Interviewer: The target is FlgN protein from Planctomycetes bacterium Pan216: MIDRIQQLLENLESLLTELSELQLEKQRALASLDADELVTLSNQEEVLSSELARQSKARDRFAAEQLEETPPLPGAFQRLVRDLPSQTRAMVEDRLARIERLADAVKLKAASNWLLTYRNSQHVDQVLGIIANAANPSHVPGEQASPVASGHGLVLDSTA

The starting design is a 93-residue minibinder: MSEIKKLFEGLSLDELMDVIEALKKDQDENAKNPDKFEILVVIVMNAAEAVVKKMDESGDEKAKEVVKEAKKALEELKKNNEEAQKEQEKPNE

Co-folded model of the target and the binder:
Amino acid sequence: MIDRIQQLLENLESLLTELSELQLEKQRALASLDADELVTLSNQEEVLSSELARQSKARDRFAAEQLEETPPLPGAFQRLVRDLPSQTRAMVEDRLARIERLADAVKLKAASNWLLTYRNSQHVDQVLGIIANAANPSHVPGEQASPVASGHGLVLDSTA
Amino acid sequence: MSEIKKLFEGLSLDELMDVIEALKKDQDENAKNPDKFEILVVIVMNAAEAVVKKMDESGDEKAKEVVKEAKKALEELKKNNEEAQKEQEKPNE
Repeated sequence: MIDRIQQLLENLESLLTELSELQLEKQRALASLDADELVTLSNQEEVLSSELARQSKARDRFAAEQLEETPPLPGAFQRLVRDLPSQTRAMVEDRLARIERLADAVKLKAASNWLLTYRNSQHVDQVLGIIANAANPSHVPGEQASPVASGHGLVLDSTA
Repeated sequence: MSEIKKLFEGLSLDELMDVIEALKKDQDENAKNPDKFEILVVIVMNAAEAVVKKMDESGDEKAKEVVKEAKKALEELKKNNEEAQKEQEKPNE
């Protein structure tokens, strides 16, 4: 039983470590404006998140089986851990605390990446506004202020 | 995602402005789909850089001041991004 608990927690910790590193890679891609890399990392994040969910479910199913809970009840793993001998319980609880801190760190890094994106969206709005303002010096907000004239007065063409 | 990137590479300035305006208006959707929001903003940034580059290469005197202002805004963004990277590398600071 304890060997299986250790393996289940090692799997969760490993996946969260990978997710943590991935968030740092995503921030680099965001900062360097590397859309191709960001798509690649987003796909990898989806795979890791799905695996994390699966391993979390496997942990809960294992605990419910050990406790003979039919149907499985929420919190089965926490209840299983509380039934462990005190030395084993303390070791498992220490590892759970590390896993929880790691999960919180992943969430914070993801939130930081989202906030960076929000700032970038405001800056690109400024850039596009500067370009549009030059094409239509009347400065009427919300109008068709395209600097890309079909008459080819600017190098800014629609390539669609 | 590769198909989405190709679509935006061909957009006009008006279409890019419509895209970024739509993204800014729907923050609830952006929160539900953060990866989509992140990717689309970067794609629009790349397209905006391409527009500025074309204006710069044109040599149009009317566009000179616009290119200067647009380049300054892009440089400010890159500076802010570098600061965000350094902040995330700090442990417990």

How does it sit?

Designer: Binder helices 2, 3 and 4 lie along the target helix running from Ser112 to Ala134. Helix 3 also covers the target's Leu30, Leu33 and Leu38, with salt bridges to Lys26 nearby. All structures and binding effects here are computed, not measured.

Interviewer: What do L11N, E15H and A70T do together?

Designer: The mutant is predicted to bind more weakly. Binder positions 11 and 15 have no lasting contact before or after. Thr70 leans further onto target Val127, while binder Ile20 loses target Ser121 and Val124, perhaps through crowding.

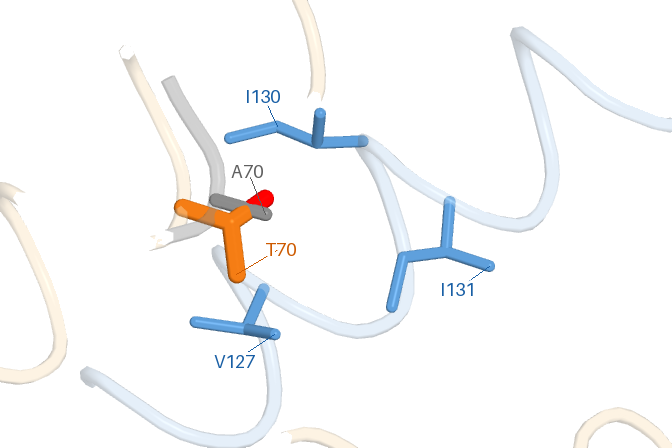
A70T near target Val127, Ile130 and Ile131, with the old side chain gray, the new one orange and the target blue. These views use one predicted model apiece and draw its polar contacts as dashes; some don't hold up in repeat predictions, and the text doesn't count them.

Interviewer: And E15L with L16F?

Designer: Predicted affinity falls. Binder Leu15 stays off the interface. Phe16 keeps leucine's contact with target Leu128, but binder Leu13 loses its own, and the salt bridge from binder Lys5 to target Asp36 goes. The ring may disturb its neighbours.

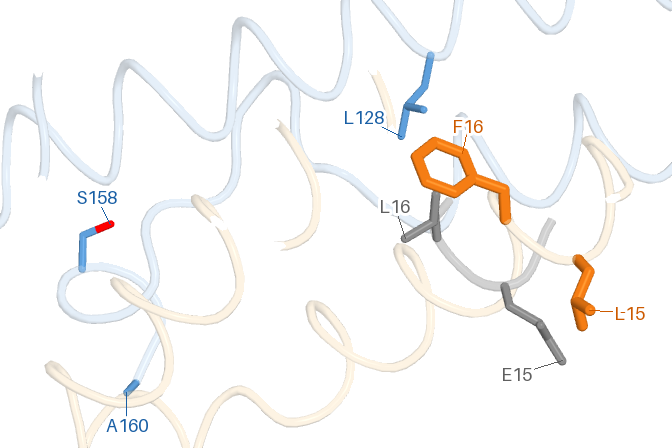
L16F and E15L with target Leu128, Ser158 and Ala160.

Interviewer: What about L77I and E82K?

Designer: This mutant is predicted to bind more tightly and becomes the current lead. In helix 4, Ile77 keeps target His123 but gives up Asn120, and position 82 makes no contact either way. Binder Phe37 gains target Ser121, though the contacts don't clearly explain the improvement.

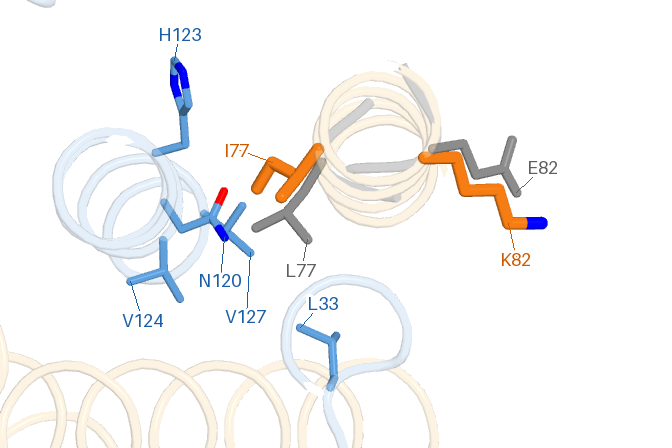
L77I and E82K with target Asn120, His123 and Val124.

Interviewer: How do I20N and V42R fare?

Designer: Predicted affinity falls sharply, and the model cannot place the binder reliably. In the current lead, Ile20 touches target Val124, and Val42 nestles among target Leu33, Ala35 and Leu38. Polar or charged replacements probably suit those greasy surfaces poorly.

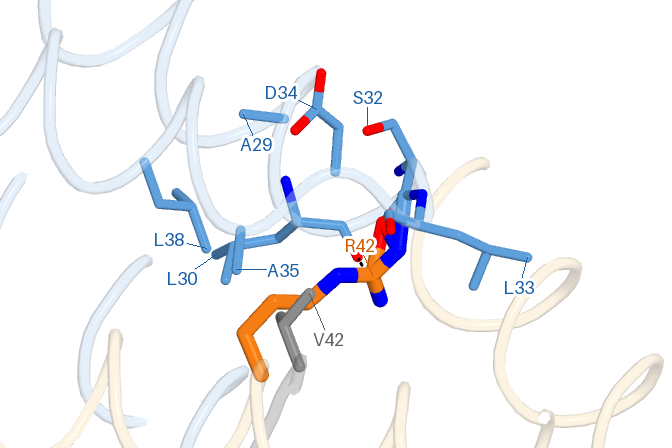
V42R with target Leu33, Ala35 and Leu38.

Interviewer: And I39L with A70V?

Designer: The mutant is predicted to bind much more weakly. Binder Leu39 still meets target Leu38 and Val39, and Val70 presses closer to target Ile130 and Ile131. Helix 2, however, loses contacts with target Trp114, Tyr118 and Leu128, suggesting that the local fit comes at a cost elsewhere.

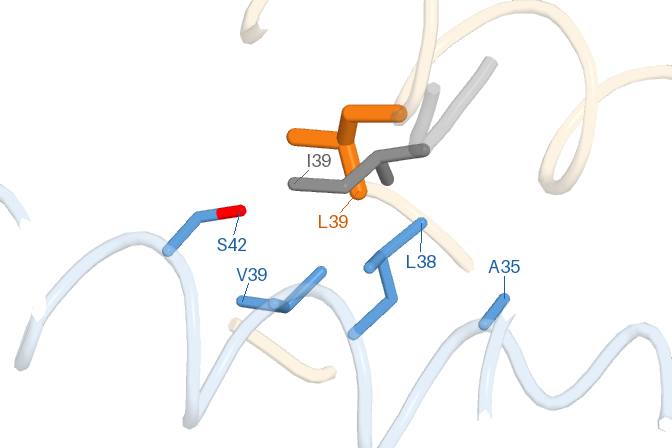
I39L with target Ala35, Leu38, Val39 and Ser42.

Interviewer: What happens with M55D and E69W?

Designer: There is a steep fall in predicted affinity, and the binder's placement is uncertain. Its Met55 and Glu69 normally rest against target Ile131 and Ile130. Aspartate puts a charge beside a hydrophobic side chain and tryptophan adds bulk, so either could be responsible.

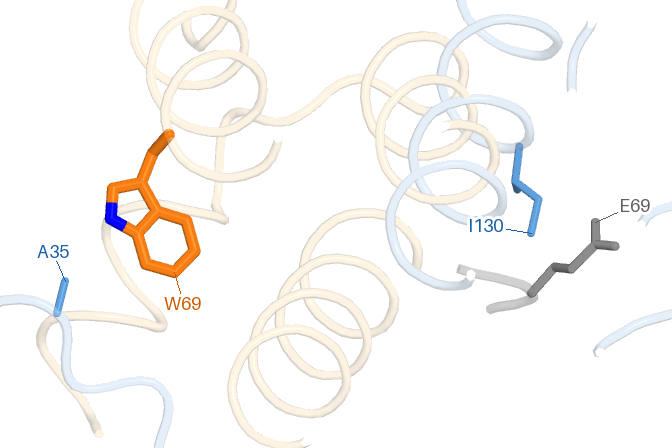
E69W, laid onto the earlier design's pose, with target Ala35 and Ile130.

Interviewer: How about K24S, N46A and A84V?

Designer: Predicted affinity falls, and the binder shifts. Ser24 cannot make lysine's salt bridge to target Asp125, and Ala46 drops the hydrogen bond to the backbone of target Leu33. Val84 merely keeps target Leu116, so the lost polar links are plausible causes.

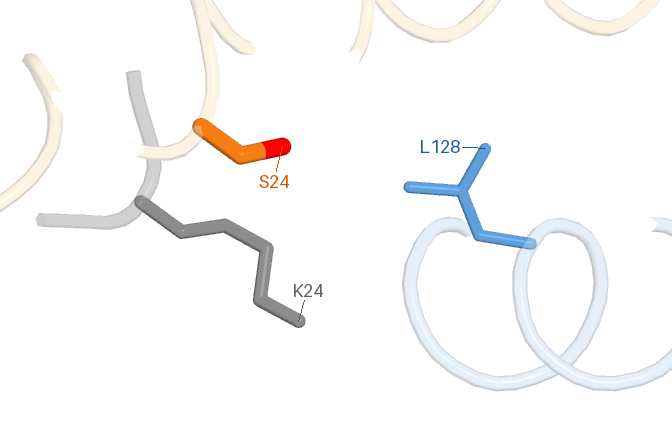
K24S with target Leu128, the old binder laid onto the new pose.

Interviewer: And L16M, N30Q and V44A?

Designer: This one is predicted to bind more weakly, in an altered position. Binder Met16 leaves target Leu128, Gln30 lacks the backbone hydrogen bond to target Trp114, and the smaller Ala44 only grazes target Val124. Each site gives something up.

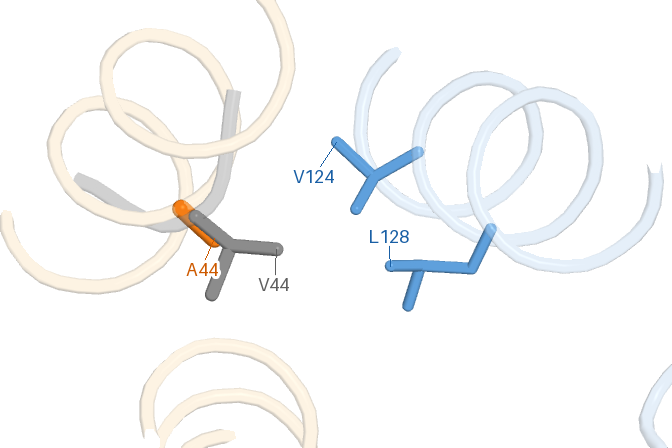
V44A with target Val124 and Leu128.

Interviewer: What do E38Q and E69Q do?

Designer: Predicted affinity falls. Binder Gln38 still lies against target Leu30 and Thr117 but, being neutral, loses the salt bridge to target Lys26. Gln69 also loosens on target Ile130. Charge probably matters at 38, although this pair cannot isolate it.

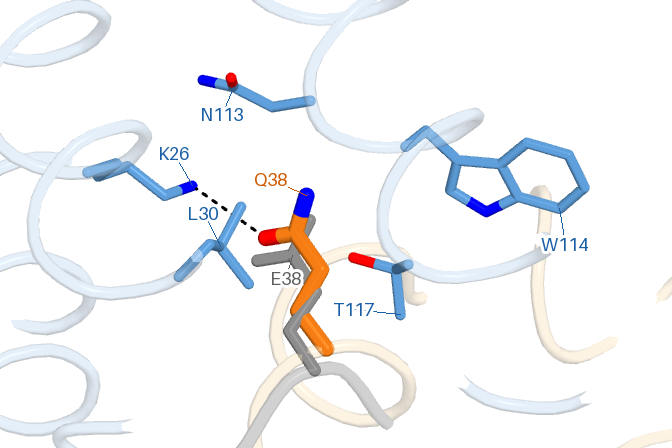
E38Q with target Lys26, Leu30 and Thr117.

Interviewer: And L16K with L74V?

Designer: The mutant is predicted to bind far more weakly. Binder Lys16 abandons target Leu128, and the shorter Val74 no longer reaches target Val127. Both leucines covered neighbouring hydrophobic residues, and losing that cover likely hurts.

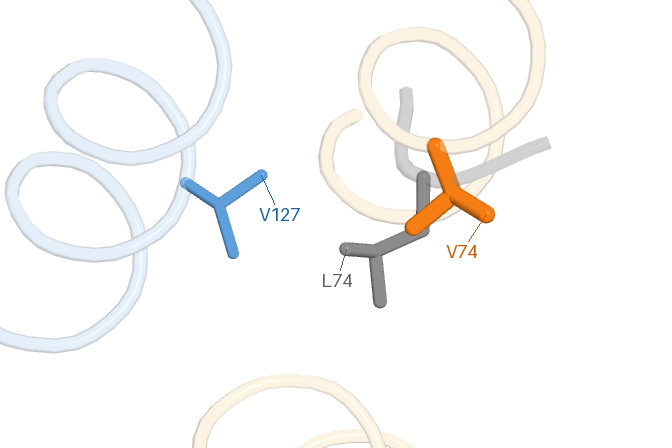
L74V with target Val127.

Interviewer: What about E49Q and I77M?

Designer: Predicted affinity is essentially unchanged, so the current lead stays. Binder position 49 brushes target Leu33 either way. The longer Met77 adds target Leu33 and Asn120 to His123, but helix 2 loses target Trp114 and Tyr118, possibly cancelling the gain.

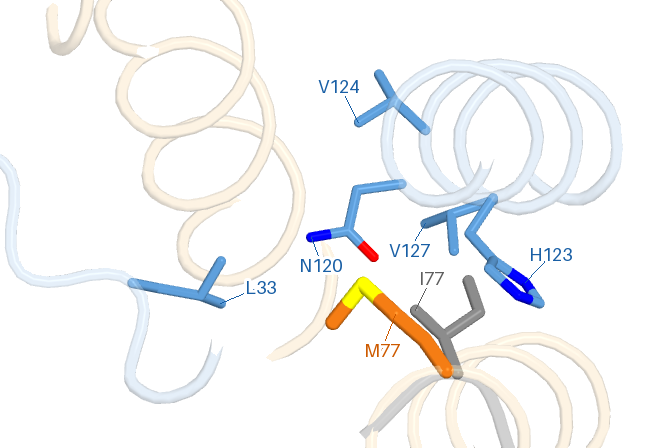
I77M with target Leu33, Asn120 and His123.

Interviewer: How do L74W and N80I fare?

Designer: The pair is predicted to bind more weakly. Binder Trp74 spreads from target Val127 onto Val124, while Ile80 comes only faintly into touch with target Arg119. Binder Phe37 loses target Ser121, but the contacts offer no clear explanation.

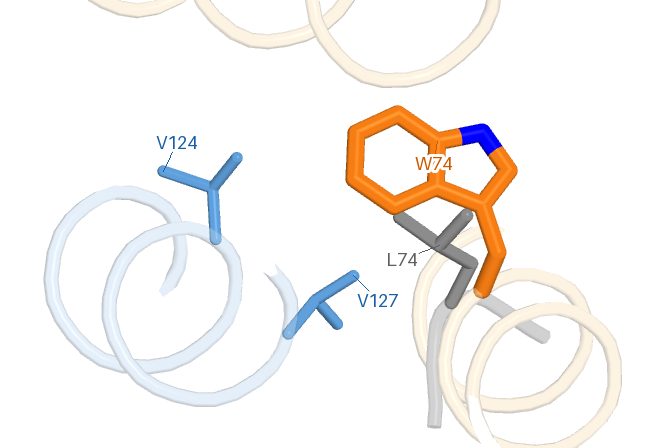
L74W with target Val124 and Val127.

Interviewer: And A31I, V66T and Q88L?

Designer: Predicted affinity rises, making this the current lead. In a binder loop, Ile31 settles against target Trp114, which alanine only skimmed. Thr66 keeps target Ile130 and Ala134. Leu88 gives up a hydrogen bond to target Lys109's backbone but adds target Leu24. Extra hydrophobic contact at 31 and 88 may be what helps.

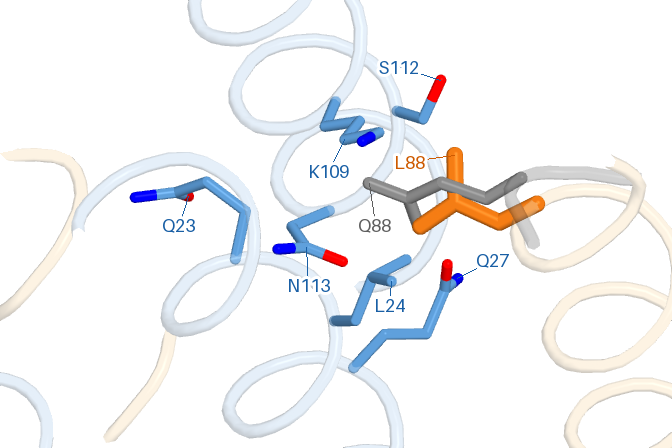
Q88L with target Leu24, Gln27 and Lys109.

Interviewer: What happens with L74P and L88I?

Designer: Predicted affinity falls as the binder moves. Pro74 loses target Val127, and proline may distort helix 4. Ile88 exchanges target Leu24, Gln27 and Lys109 for Ser112. Binder Asp35 also loses its salt bridge to target Lys26.

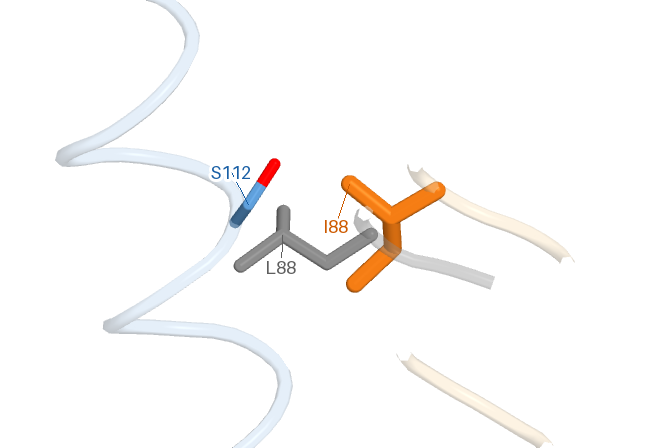
L88I with target Ser112, the old binder laid onto the new pose.

Interviewer: How about M45Y and T66V?

Designer: The mutant is predicted to bind more tightly and takes over as the current lead. Binder Tyr45 lets go of target Asn120 but still spans Leu33 and Val124, where a rigid ring may fit well. Restored Val66 offers target Ile130 and Ala134 a nonpolar surface. Binder Ile31 gains a backbone hydrogen bond to target Trp114, while Leu88 loses target Leu24 and Lys109. Neither mutation can take sole credit.

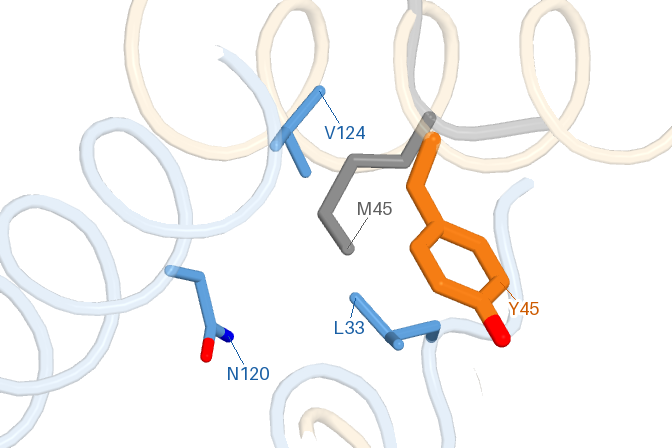
M45Y with target Leu33, Asn120 and Val124.

Interviewer: And I20T with Q85N?

Designer: Predicted affinity falls a long way, with the binder repositioned. Its Thr20 meets target Asp125 where isoleucine met Leu128, and Asn85 moves from target Ala31 to Gln27. As with I20N, reduced hydrophobicity at 20 is a suspect.

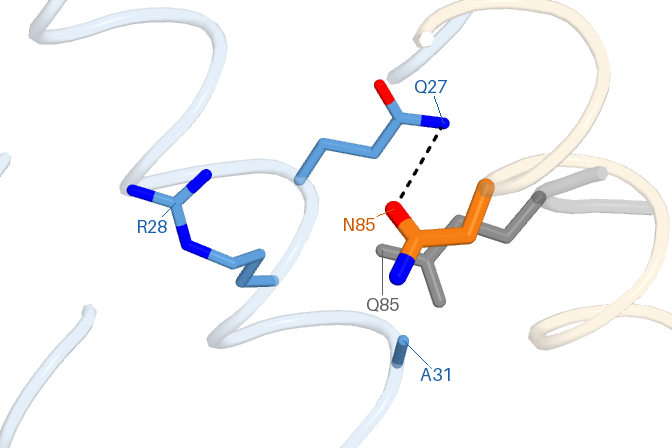
Q85N with target Gln27, Arg28 and Ala31.

Interviewer: What do F37Q, A70M and N81F do?

Designer: Together they are predicted to bind much more weakly. Binder Gln37 gives up target Trp114 and Tyr118 and scarcely reaches Thr117. Met70 contacts target Ile130 and Ile131. Phe81 touches more of the target but forfeits hydrogen bonds to Asn120 and the Ala31 backbone. Added bulk apparently cannot replace the lost aromatic and polar contacts.

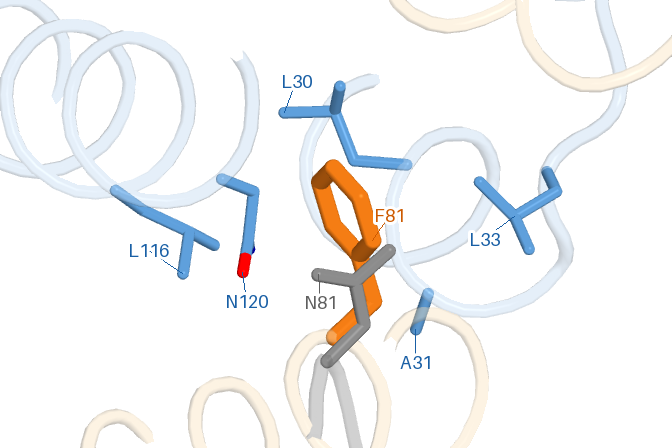
N81F with target Leu30, Ala31, Leu33, Leu116 and Asn120.

Interviewer: And N81S with A84G?

Designer: Predicted affinity holds about level, and the current lead stays. Binder Ser81 preserves asparagine's hydrogen bonds to target Ala31 and Asn120. Ala84 only skirted target Leu116 and Arg119, so glycine probably has little to lose.

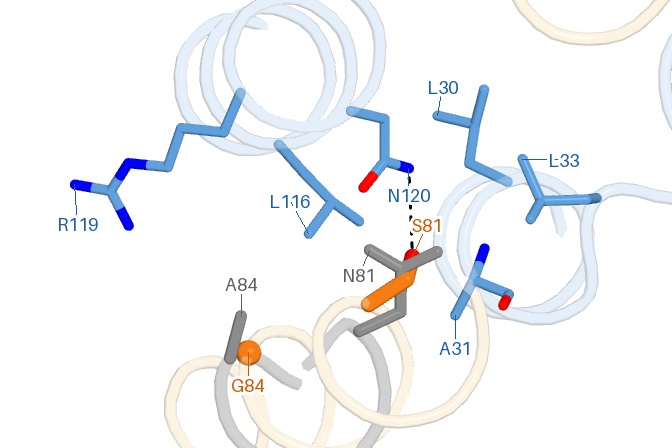
N81S and A84G with target Ala31, Leu116, Arg119 and Asn120.

Interviewer: Which design comes out best overall?

Designer: The one carrying A31I, M45Y, L77I, E82K and Q88L, with Val66 restored. It is predicted to bind far more tightly than the start, with a confidently modelled interface.

Its sequence is: MSEIKKLFEGLSLDELMDVIEALKKDQDENIKNPDKFEILVVIVYNAAEAVVKKMDESGDEKAKEVVKEAKKALEEIKKNNKEAQKELEKPNE

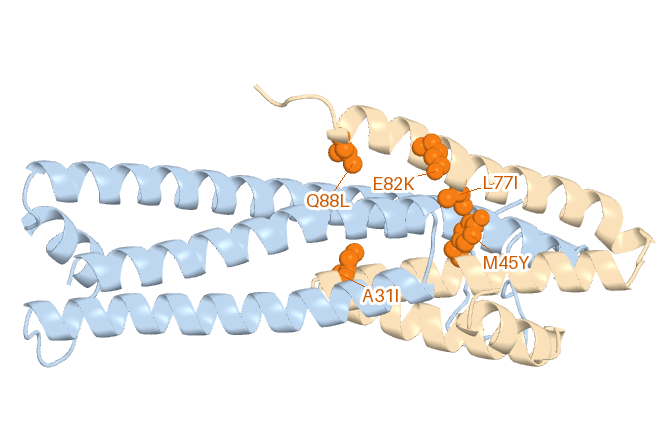
The final complex, target pale blue and binder pale orange, with side chains that differ from the start as orange spheres.

Interviewer: So what does this target want from a binder?

Designer: The predictions favor hydrophobic cover along its long helix: binder Phe37 at target Trp114 and Tyr118, Ile20 at Leu128, Leu74 at Val127, and Val66 at Ile130. Binder Val42 and Tyr45 cover the patch around target Leu33, and the best design also has branched nonpolar residues at 31, 77 and 88.

They also favor specific polar partners: binder Glu38 for target Lys26, Lys24 for Asp125, Asn46 for the Leu33 backbone, and a small hydrogen-bonding residue at 81 for Ala31 and Asn120.

They disfavor mutants with polar replacements at binder positions 20, 37, 42 or 55, anything larger than Ala70, or substitutes for Leu16 or Leu74. Because the mutations come in groups, each preference is an inference, and added contact alone does not reliably raise predicted affinity.